Biochemist: The target is a pyocin S6 family toxin immunity protein from the Pseudomonas syringae group: MAERHRNTVEVIFLSISGFYSDSWDDSLQYEGDITQELEPGVLAAMGWASMQHVPPDEHILTADQVKAVMKILGDPVRNDLVYYIGASVKRIPLPS

The starting minibinder is: QLRAFFRSPEVVRDRYFREAFSAAVNGGDRAAILFATLDVIELVQENGGDLSREEKRALVVEIVVEEAREYGVDLSEKSRASLTRFVRKQKRIV

The predicted pose of the binder on its target:
Amino acid sequence: MAERHRNTVEVIFLSISGFYSDSWDDSLQYEGDITQELEPGVLAAMGWASMQHVPPDEHILTADQVKAVMKILGDPVRNDLVYYIGASVKRIPLPS
Amino acid sequence: QLRAFFRSPEVVRDRYFREAFSAAVNGGDRAAILFATLDVIELVQENGGDLSREEKRALVVEIVVEEAREYGVDLSEKSRASLTRFVRKQKRIV
């Protein structure tokens, strides 16, 4: 039960990603993991009250949402990408 | 052949994997599905041999989709596409 992950903590966080919309190239073009400090602003930009209100799948950001979120992140908007945002997960090693 | 091998591993098919996909049926628990997907990624990376990164990514998604189906969860096109994007973000697959 705990053998595989006994020295990790499971973290759920917001992640925004960008992909080409109509291309054979399915590689990740943009990735932005939302830090704890920026999370409230990003949630507000999406109209979500909390992490518990984030929909179960990913959401395509509207043009206005992309502008708002990227301003918070400090990154340029690319008009050749479709941006998705949603809950993501990771496992982080516990401090020894 | 490789898919059949990965369907057998107790870690992937056992209690943990079943609970994640059962939770998805009952409420679309994205986090549980994604944590289970991280486990499948580890298995594919450890046992994938000479598969390319792209082949490993495709195999991970296919395993998760097929295992979900075996537990009564039919992932929608939207959910499968979301899973594919999640797998594309994971640095563990090389």

Structural biologist: Every structure and change in binding here comes from a computer prediction, not a lab measurement.

Biochemist: The first design is R85V/F86M, in binder helix 4. Arg85 packs against target Phe19 and Tyr84 and pairs with Glu58, while Phe86 touches target Val89. Does it qualify as a predicted improvement?

Structural biologist: It doesn't; predicted binding drops sharply. Val85 touches target Glu58 and Tyr84 but loses the salt bridge and Phe19, and Met86 leaves Val89. Either loss could be responsible.

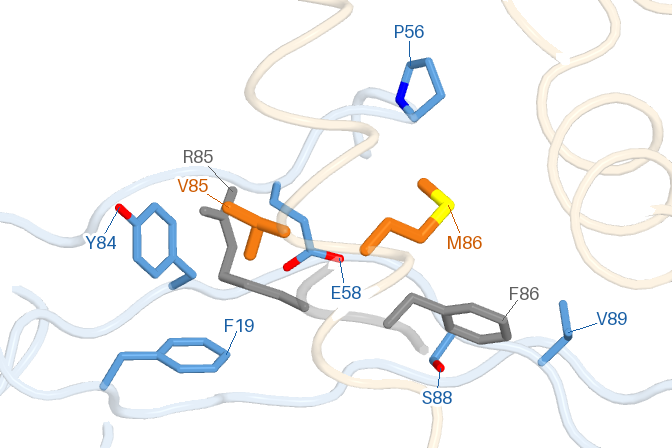
R85V/F86M near target Phe19, Glu58, Tyr84 and Val89, with old side chains gray, new ones orange and target residues blue. In every panel, a dashed line is a polar contact in that particular model; the description keeps to bonds found in a majority of the models.

Biochemist: Binder Tyr16, in helix 1, hydrogen-bonds to target Arg91, and Leu34, in helix 2, packs against target Val89. Does Y16D/L34F help or harm?

Structural biologist: It harms predicted binding. Asp16 touches target Ala2 instead, and Phe34 still meets Val89. The ring may fit less well than leucine, but the mutations aren't separated.

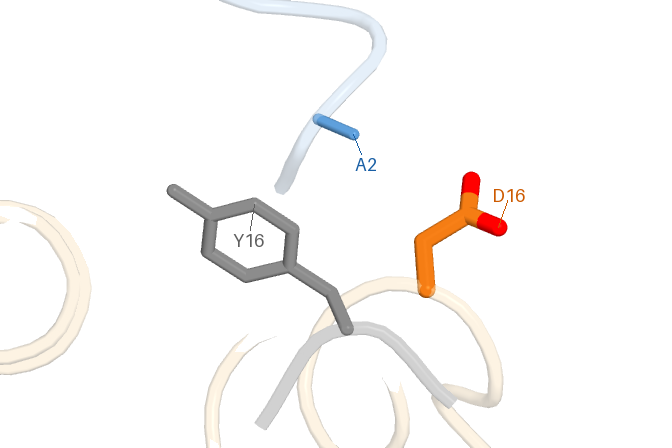
Y16D beside target Ala2, with the old binder laid onto the new pose.

Biochemist: Binder Lys89, in helix 4, hydrogen-bonds to target Ser15 and touches Ser17, Leu28 and Glu31. Is binding lost with K89Y?

Structural biologist: Yes, predicted binding declines steeply. Tyr89 lies against target Ser17, Phe19 and Glu58, without the Ser15 bond. With glutamates nearby, this site probably prefers a flexible, positive side chain.

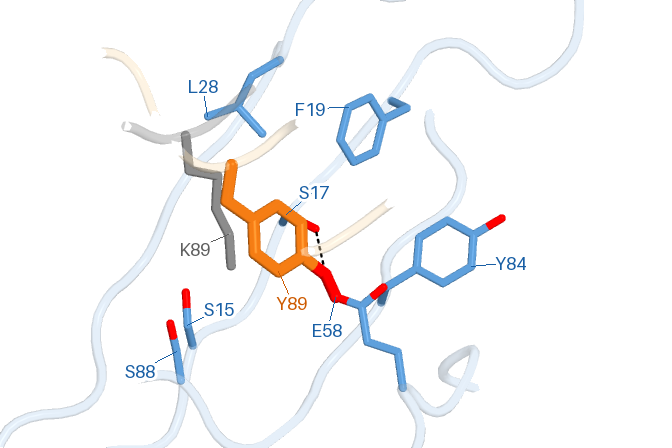
K89Y among target Ser15, Ser17, Phe19, Leu28 and Glu58.

Biochemist: In binder helix 2, Leu38 packs against target Val89 and Glu42 grazes Arg4. Does L38M/E42P make the binder stick better?

Structural biologist: No, predicted binding is worse. Met38 only brushes target Val89, and Pro42 hardly reaches the target. Looser packing could explain it, as could proline disturbing the helix.

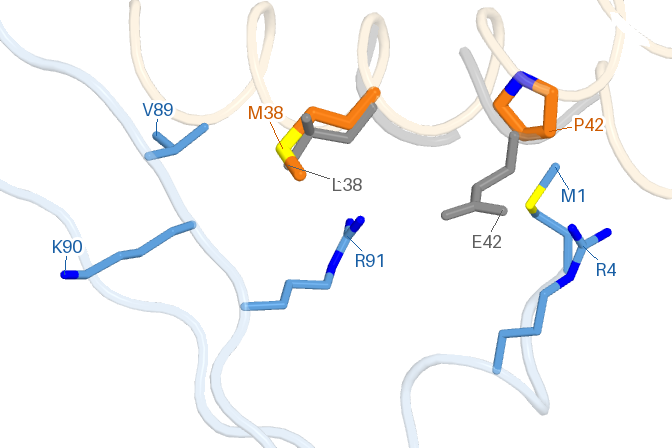
L38M/E42P near target Met1, Arg4, Val89 and Arg91.

Biochemist: Binder Arg30, in helix 2, rests on target Pro56 and hydrogen-bonds to the Ala87 backbone. Is R30F better, worse or a tie?

Structural biologist: A predicted tie, so the parent stays. Phe30 keeps target Pro56 and gives up the hydrogen bond. Rings stack well on proline, which may compensate.

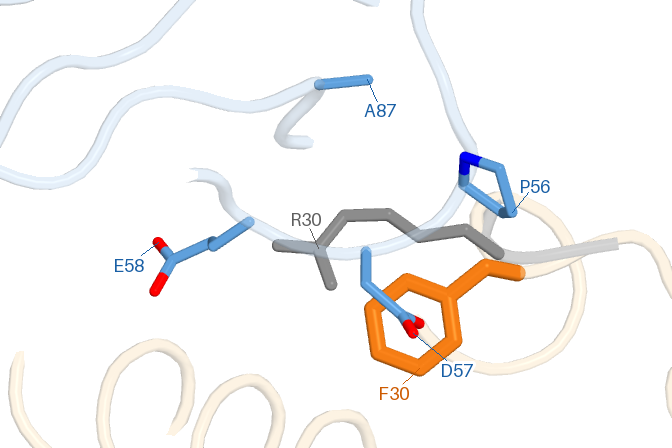
R30F near target Pro56 and Ala87.

Biochemist: Also in helix 2, binder Ala31 touches target Ile12, and Asp39 hydrogen-bonds to His5 and pairs with Arg91. Does A31M/D39K make the cut?

Structural biologist: It doesn't; predicted binding falls heavily, and there is no reliable pose to inspect. Lysine might repel target Arg91, or methionine might crowd Ile12.

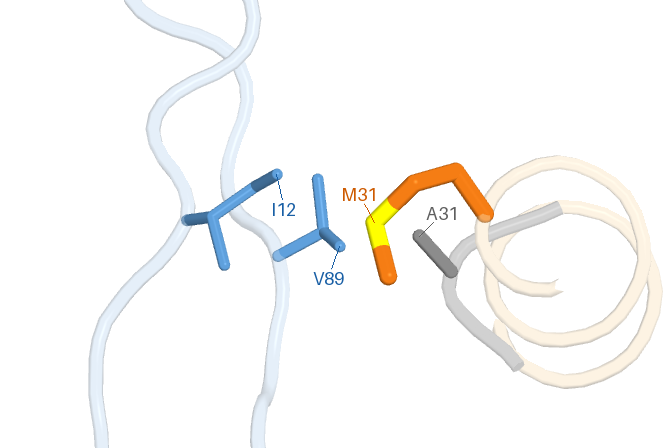
A31M with target Ile12 and Val89.

Biochemist: R30Y/F35L changes that arginine on target Pro56, plus binder Phe35, which lies against target Glu10, Val89 and Arg91. Help or harm?

Structural biologist: It helps in the prediction, and this becomes the parent. Tyr30 covers target Pro56 and Asp57, while Leu35 keeps Glu10 and Val89. Binder Leu34 also gains target Ser88, and binder Lys78 bonds to target His59. The helices may seat better, though neither mutation can take sole credit.

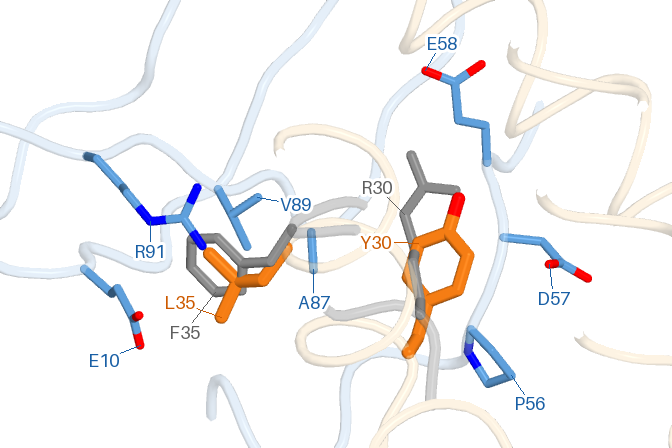
R30Y/F35L with target Glu10, Pro56, Asp57, Val89 and Arg91.

Biochemist: Binder Phe86 touches target Val89, and binder Arg88 forms a salt bridge with target Asp26. Does F86V/R88E cost binding?

Structural biologist: Yes, predicted binding declines. Val86 touches target Glu58 instead, and Glu88 meets Phe19 and Leu28, bonding to the latter's backbone. That apparently cannot offset losing the ring, the original charge pair, or both.

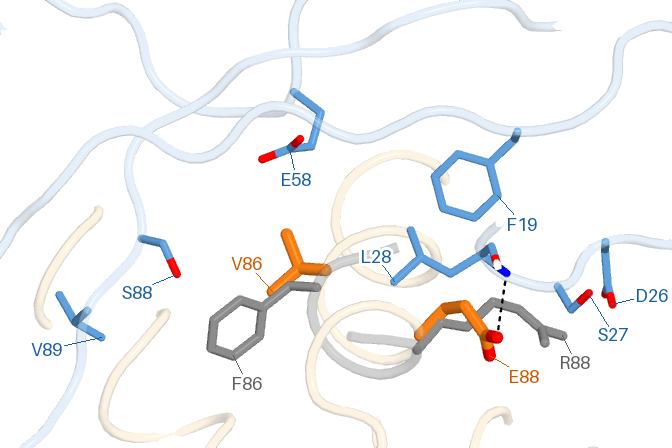
F86V/R88E near target Phe19, Asp26, Leu28, Glu58 and Val89.

Biochemist: In this parent, binder Asp14 touches target Met1 from a loop, and Tyr16 hydrogen-bonds to target Glu10. Does D14N/Y16R tighten binding?

Structural biologist: No, predicted binding stays roughly where it was. Neither new residue keeps a steady contact, so those interactions seem dispensable.

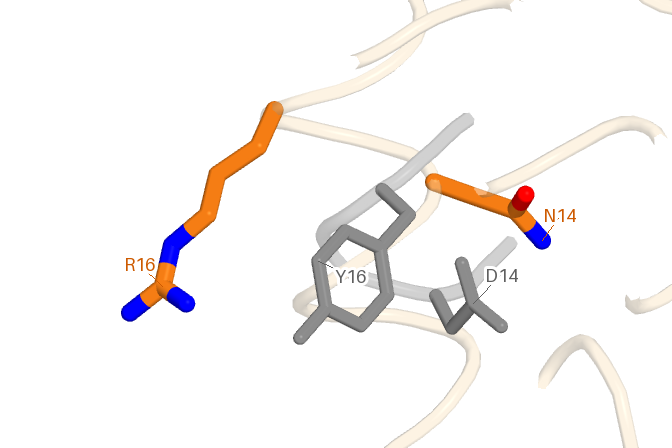
D14N/Y16R, with the old binder laid onto the new pose and no target residue close enough to draw.

Biochemist: Binder Tyr30 covers target Pro56 and Asp57, and Leu43, in the same helix, touches Met1. How would you tag Y30F/L43M?

Structural biologist: Worse, by a wide predicted margin. Phe30 keeps only target Pro56, Met43 has no stable contact, and binder Leu34 loses target Ser88. The missing hydroxyl may matter, but so may the leucine at 43.

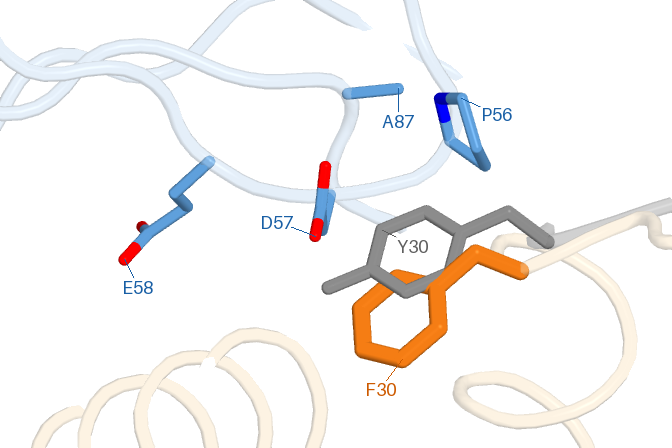
Y30F near target Pro56 and Asp57.

Biochemist: Binder Glu42 now pairs with target Arg4, while Arg85 pairs with Glu58 and packs against Phe19 and Tyr84. Does E42S/R85H qualify as a gain?

Structural biologist: It doesn't; predicted binding goes down a long way. Ser42 loses touch with the target. His85 retains the packing and bonds to target Ser17, but both salt bridges vanish, which suggests that packing alone is not enough.

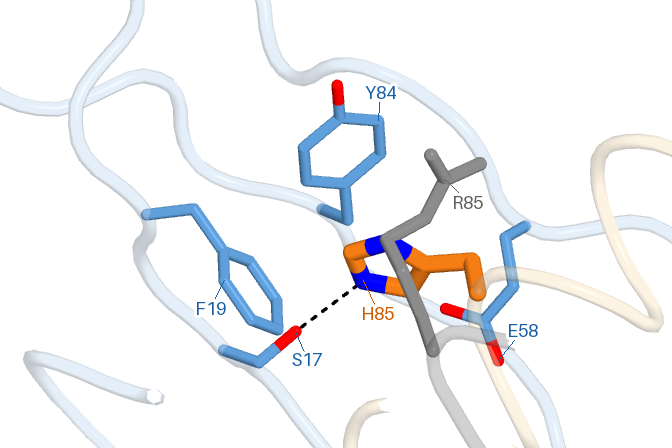
R85H with target Ser17, Phe19, Glu58 and Tyr84.

Biochemist: R88K alters only the binder arginine that pairs with target Asp26. Put plainly, does it help or harm?

Structural biologist: It helps predicted binding and is carried forward. Lys88 keeps the salt bridge, adds a hydrogen bond to the target Asp26 backbone and packs against Phe19. The slimmer side chain probably fits better while supplying the same charge.

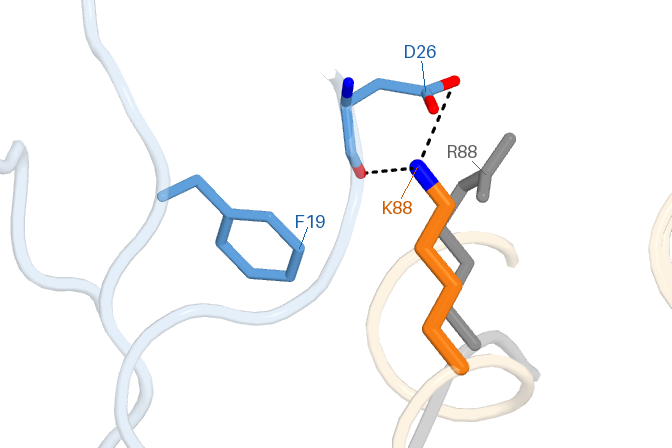
R88K with target Phe19 and Asp26.

Biochemist: Binder Lys89 now bonds to target Ser15, touches Leu28 and Glu31, and pairs with Glu58. Is binding lost with K89R?

Structural biologist: No, it is predicted to be preserved, and the parent stays. Arg89 keeps those contacts and adds a hydrogen bond to target Ser88. Either long, positive residue seems to serve.

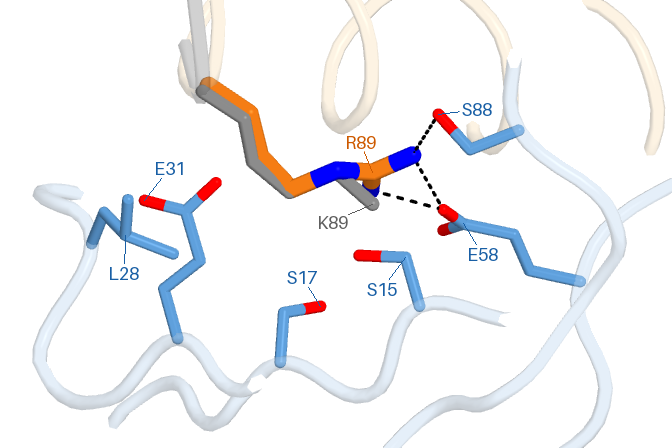
K89R among target Ser15, Leu28, Glu31, Glu58 and Ser88.

Biochemist: L34I/K89D changes the same lysine and binder Leu34, which packs against target Ser88 and Val89. Does it stick better?

Structural biologist: No, predicted binding is far worse, with no trustworthy pose. Aspartate near target Glu31 and Glu58 would plausibly be repelled, though isoleucine's branching could also spoil the fit.

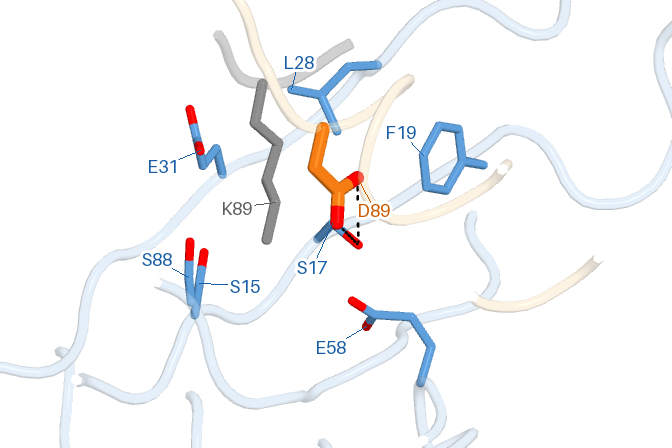
K89D near target Ser15, Glu31 and Glu58.

Biochemist: Binder Gly28 sits in a loop with no steady contact, and Ala31 touches target Ile12. Better, worse or tie for G28N/A31V?

Structural biologist: A tie in the prediction. Asn28 makes no lasting contact either, and Val31 still meets target Ile12. There appears to be room for a little more bulk, but no reward.

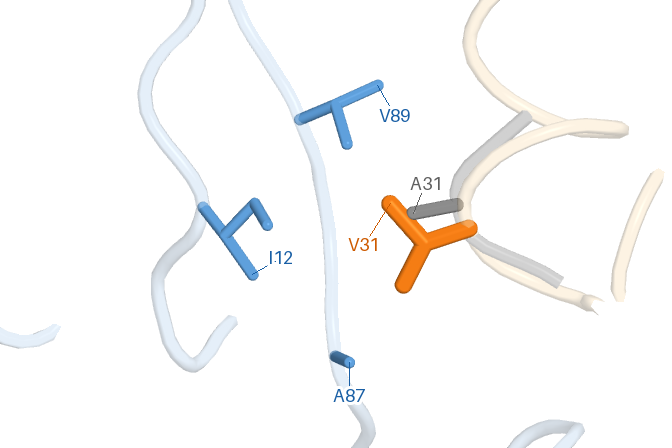
A31V beside target Ile12, Ala87 and Val89.

Biochemist: Binder Tyr16 currently touches target Met1 and His5 and bonds to Arg91, while Lys89 holds target Ser15 and Glu58. Does Y16I/K89R count as an improvement?

Structural biologist: It doesn't; predicted binding is flat. Arg89 reproduces the lysine's contacts, and Ile16 has no steady ones. Again, the tyrosine seems to contribute little.

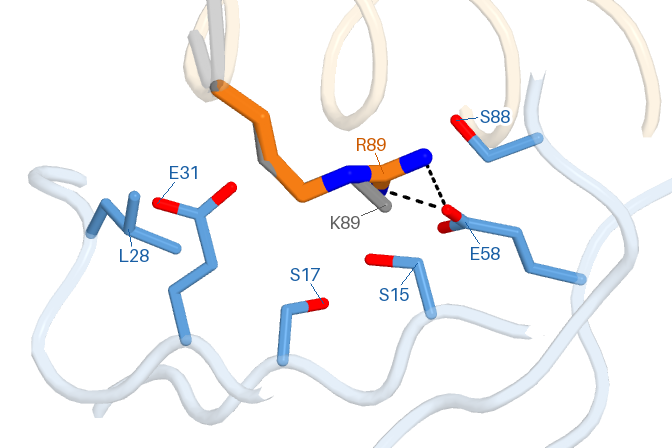
K89R with target Ser15, Leu28, Glu31 and Glu58.

Biochemist: Y30W enlarges the binder ring lying on target Pro56 and Asp57. Does that help or harm?

Structural biologist: Neither, really, in the prediction, so tyrosine stays. Trp30 covers the same two residues, suggesting that this target loop accepts either large ring with a polar group.

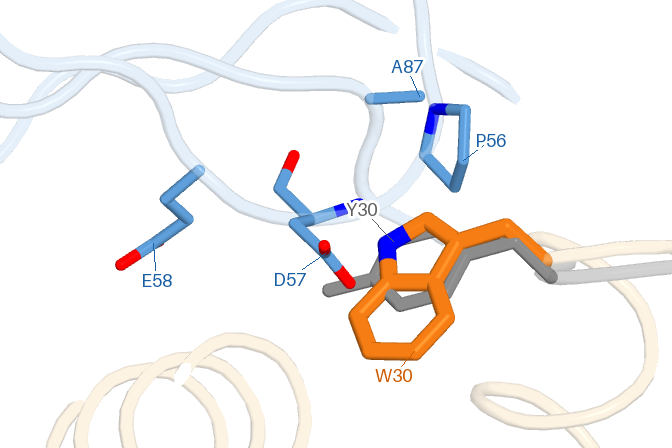
Y30W against target Pro56 and Asp57.

Biochemist: Binder Arg13, in a loop, has no steady contact, and Tyr16 meets target Met1, His5 and Arg91. Is binding lost with R13L/Y16E?

Structural biologist: No, the prediction shows a gain, making this the parent. Leu13 has no stable contact, and Glu16 touches just target Ala2, so the contacts don't explain it. A more negative binder might suit target Arg4 and Arg91, but that is a guess, since the design with Asp16 fared worse.

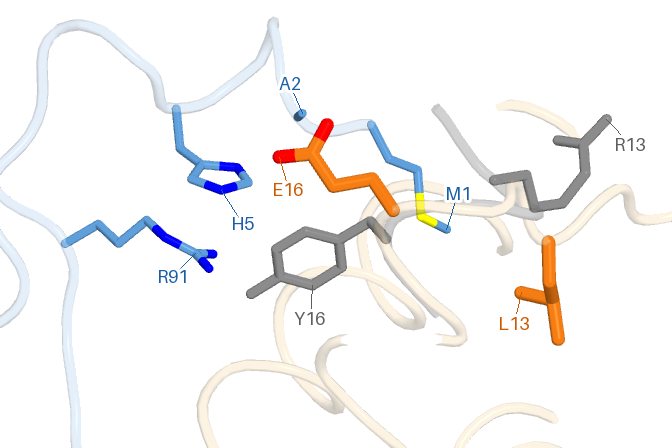
R13L/Y16E near target Met1, Ala2, His5 and Arg91.

Biochemist: Y30F by itself removes the hydroxyl from the binder tyrosine on target Pro56 and Asp57. Does binding improve?

Structural biologist: No, predicted binding worsens. Phe30 still touches both, but binder Leu34 loses target Ser88 and binder Lys78 loses its bond to target His59. The hydroxyl may help position the neighboring contacts, although it shows no hydrogen bond to the target.

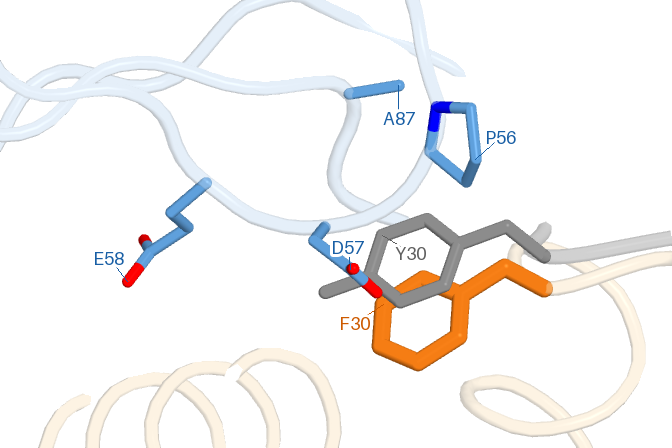
Y30F alongside target Pro56 and Asp57.

Biochemist: Which design is best overall?

Structural biologist: The one carrying R13L/Y16E/R30Y/F35L/R88K, predicted to bind far better than the start, with a confidently modelled interface: QLRAFFRSPEVVLDREFREAFSAAVNGGDYAAILLATLDVIELVQENGGDLSREEKRALVVEIVVEEAREYGVDLSEKSRASLTRFVKKQKRIV

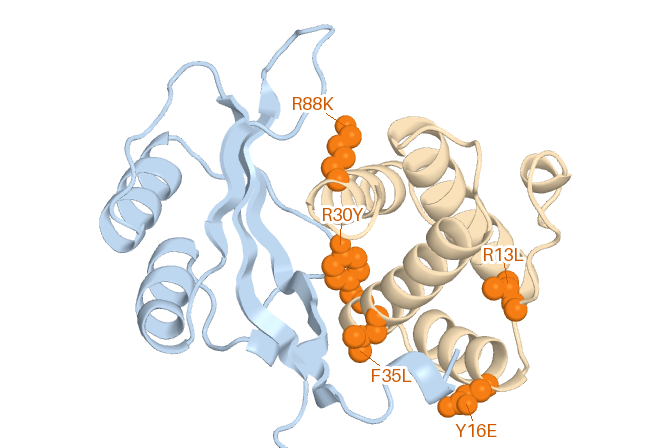
The final complex, with the target pale blue, the binder pale orange and side chains that differ from the start as orange spheres.

Biochemist: So what does this target want from a binder?

Structural biologist: The predictions favor two helices with different chemistry. Binder helix 2 supplies mostly nonpolar packing: leucines at 34, 35 and 38 around target Val89, alanine or valine at 31 against Ile12, and tyrosine or tryptophan at 30 on Pro56 and Asp57. Its acidic residues, including Asp39, pair with target Arg91 and Arg4.

Binder helix 4 supplies positive charge, with Arg85 pairing with target Glu58, Lys88 with Asp26, and lysine or arginine at 89 reaching Ser15 and Glu58. Binder Phe86 adds packing on target Val89, while position 16 is comparatively tolerant.

Single mutations argue against tyrosine at binder position 89 and against trading Tyr30 for phenylalanine, and they favor lysine over arginine at 88. Less certainly, because the mutations came in pairs, the predictions discourage shortening Arg85 or Phe86, acids at 88 or 89, lysine at 39 and proline within helix 2.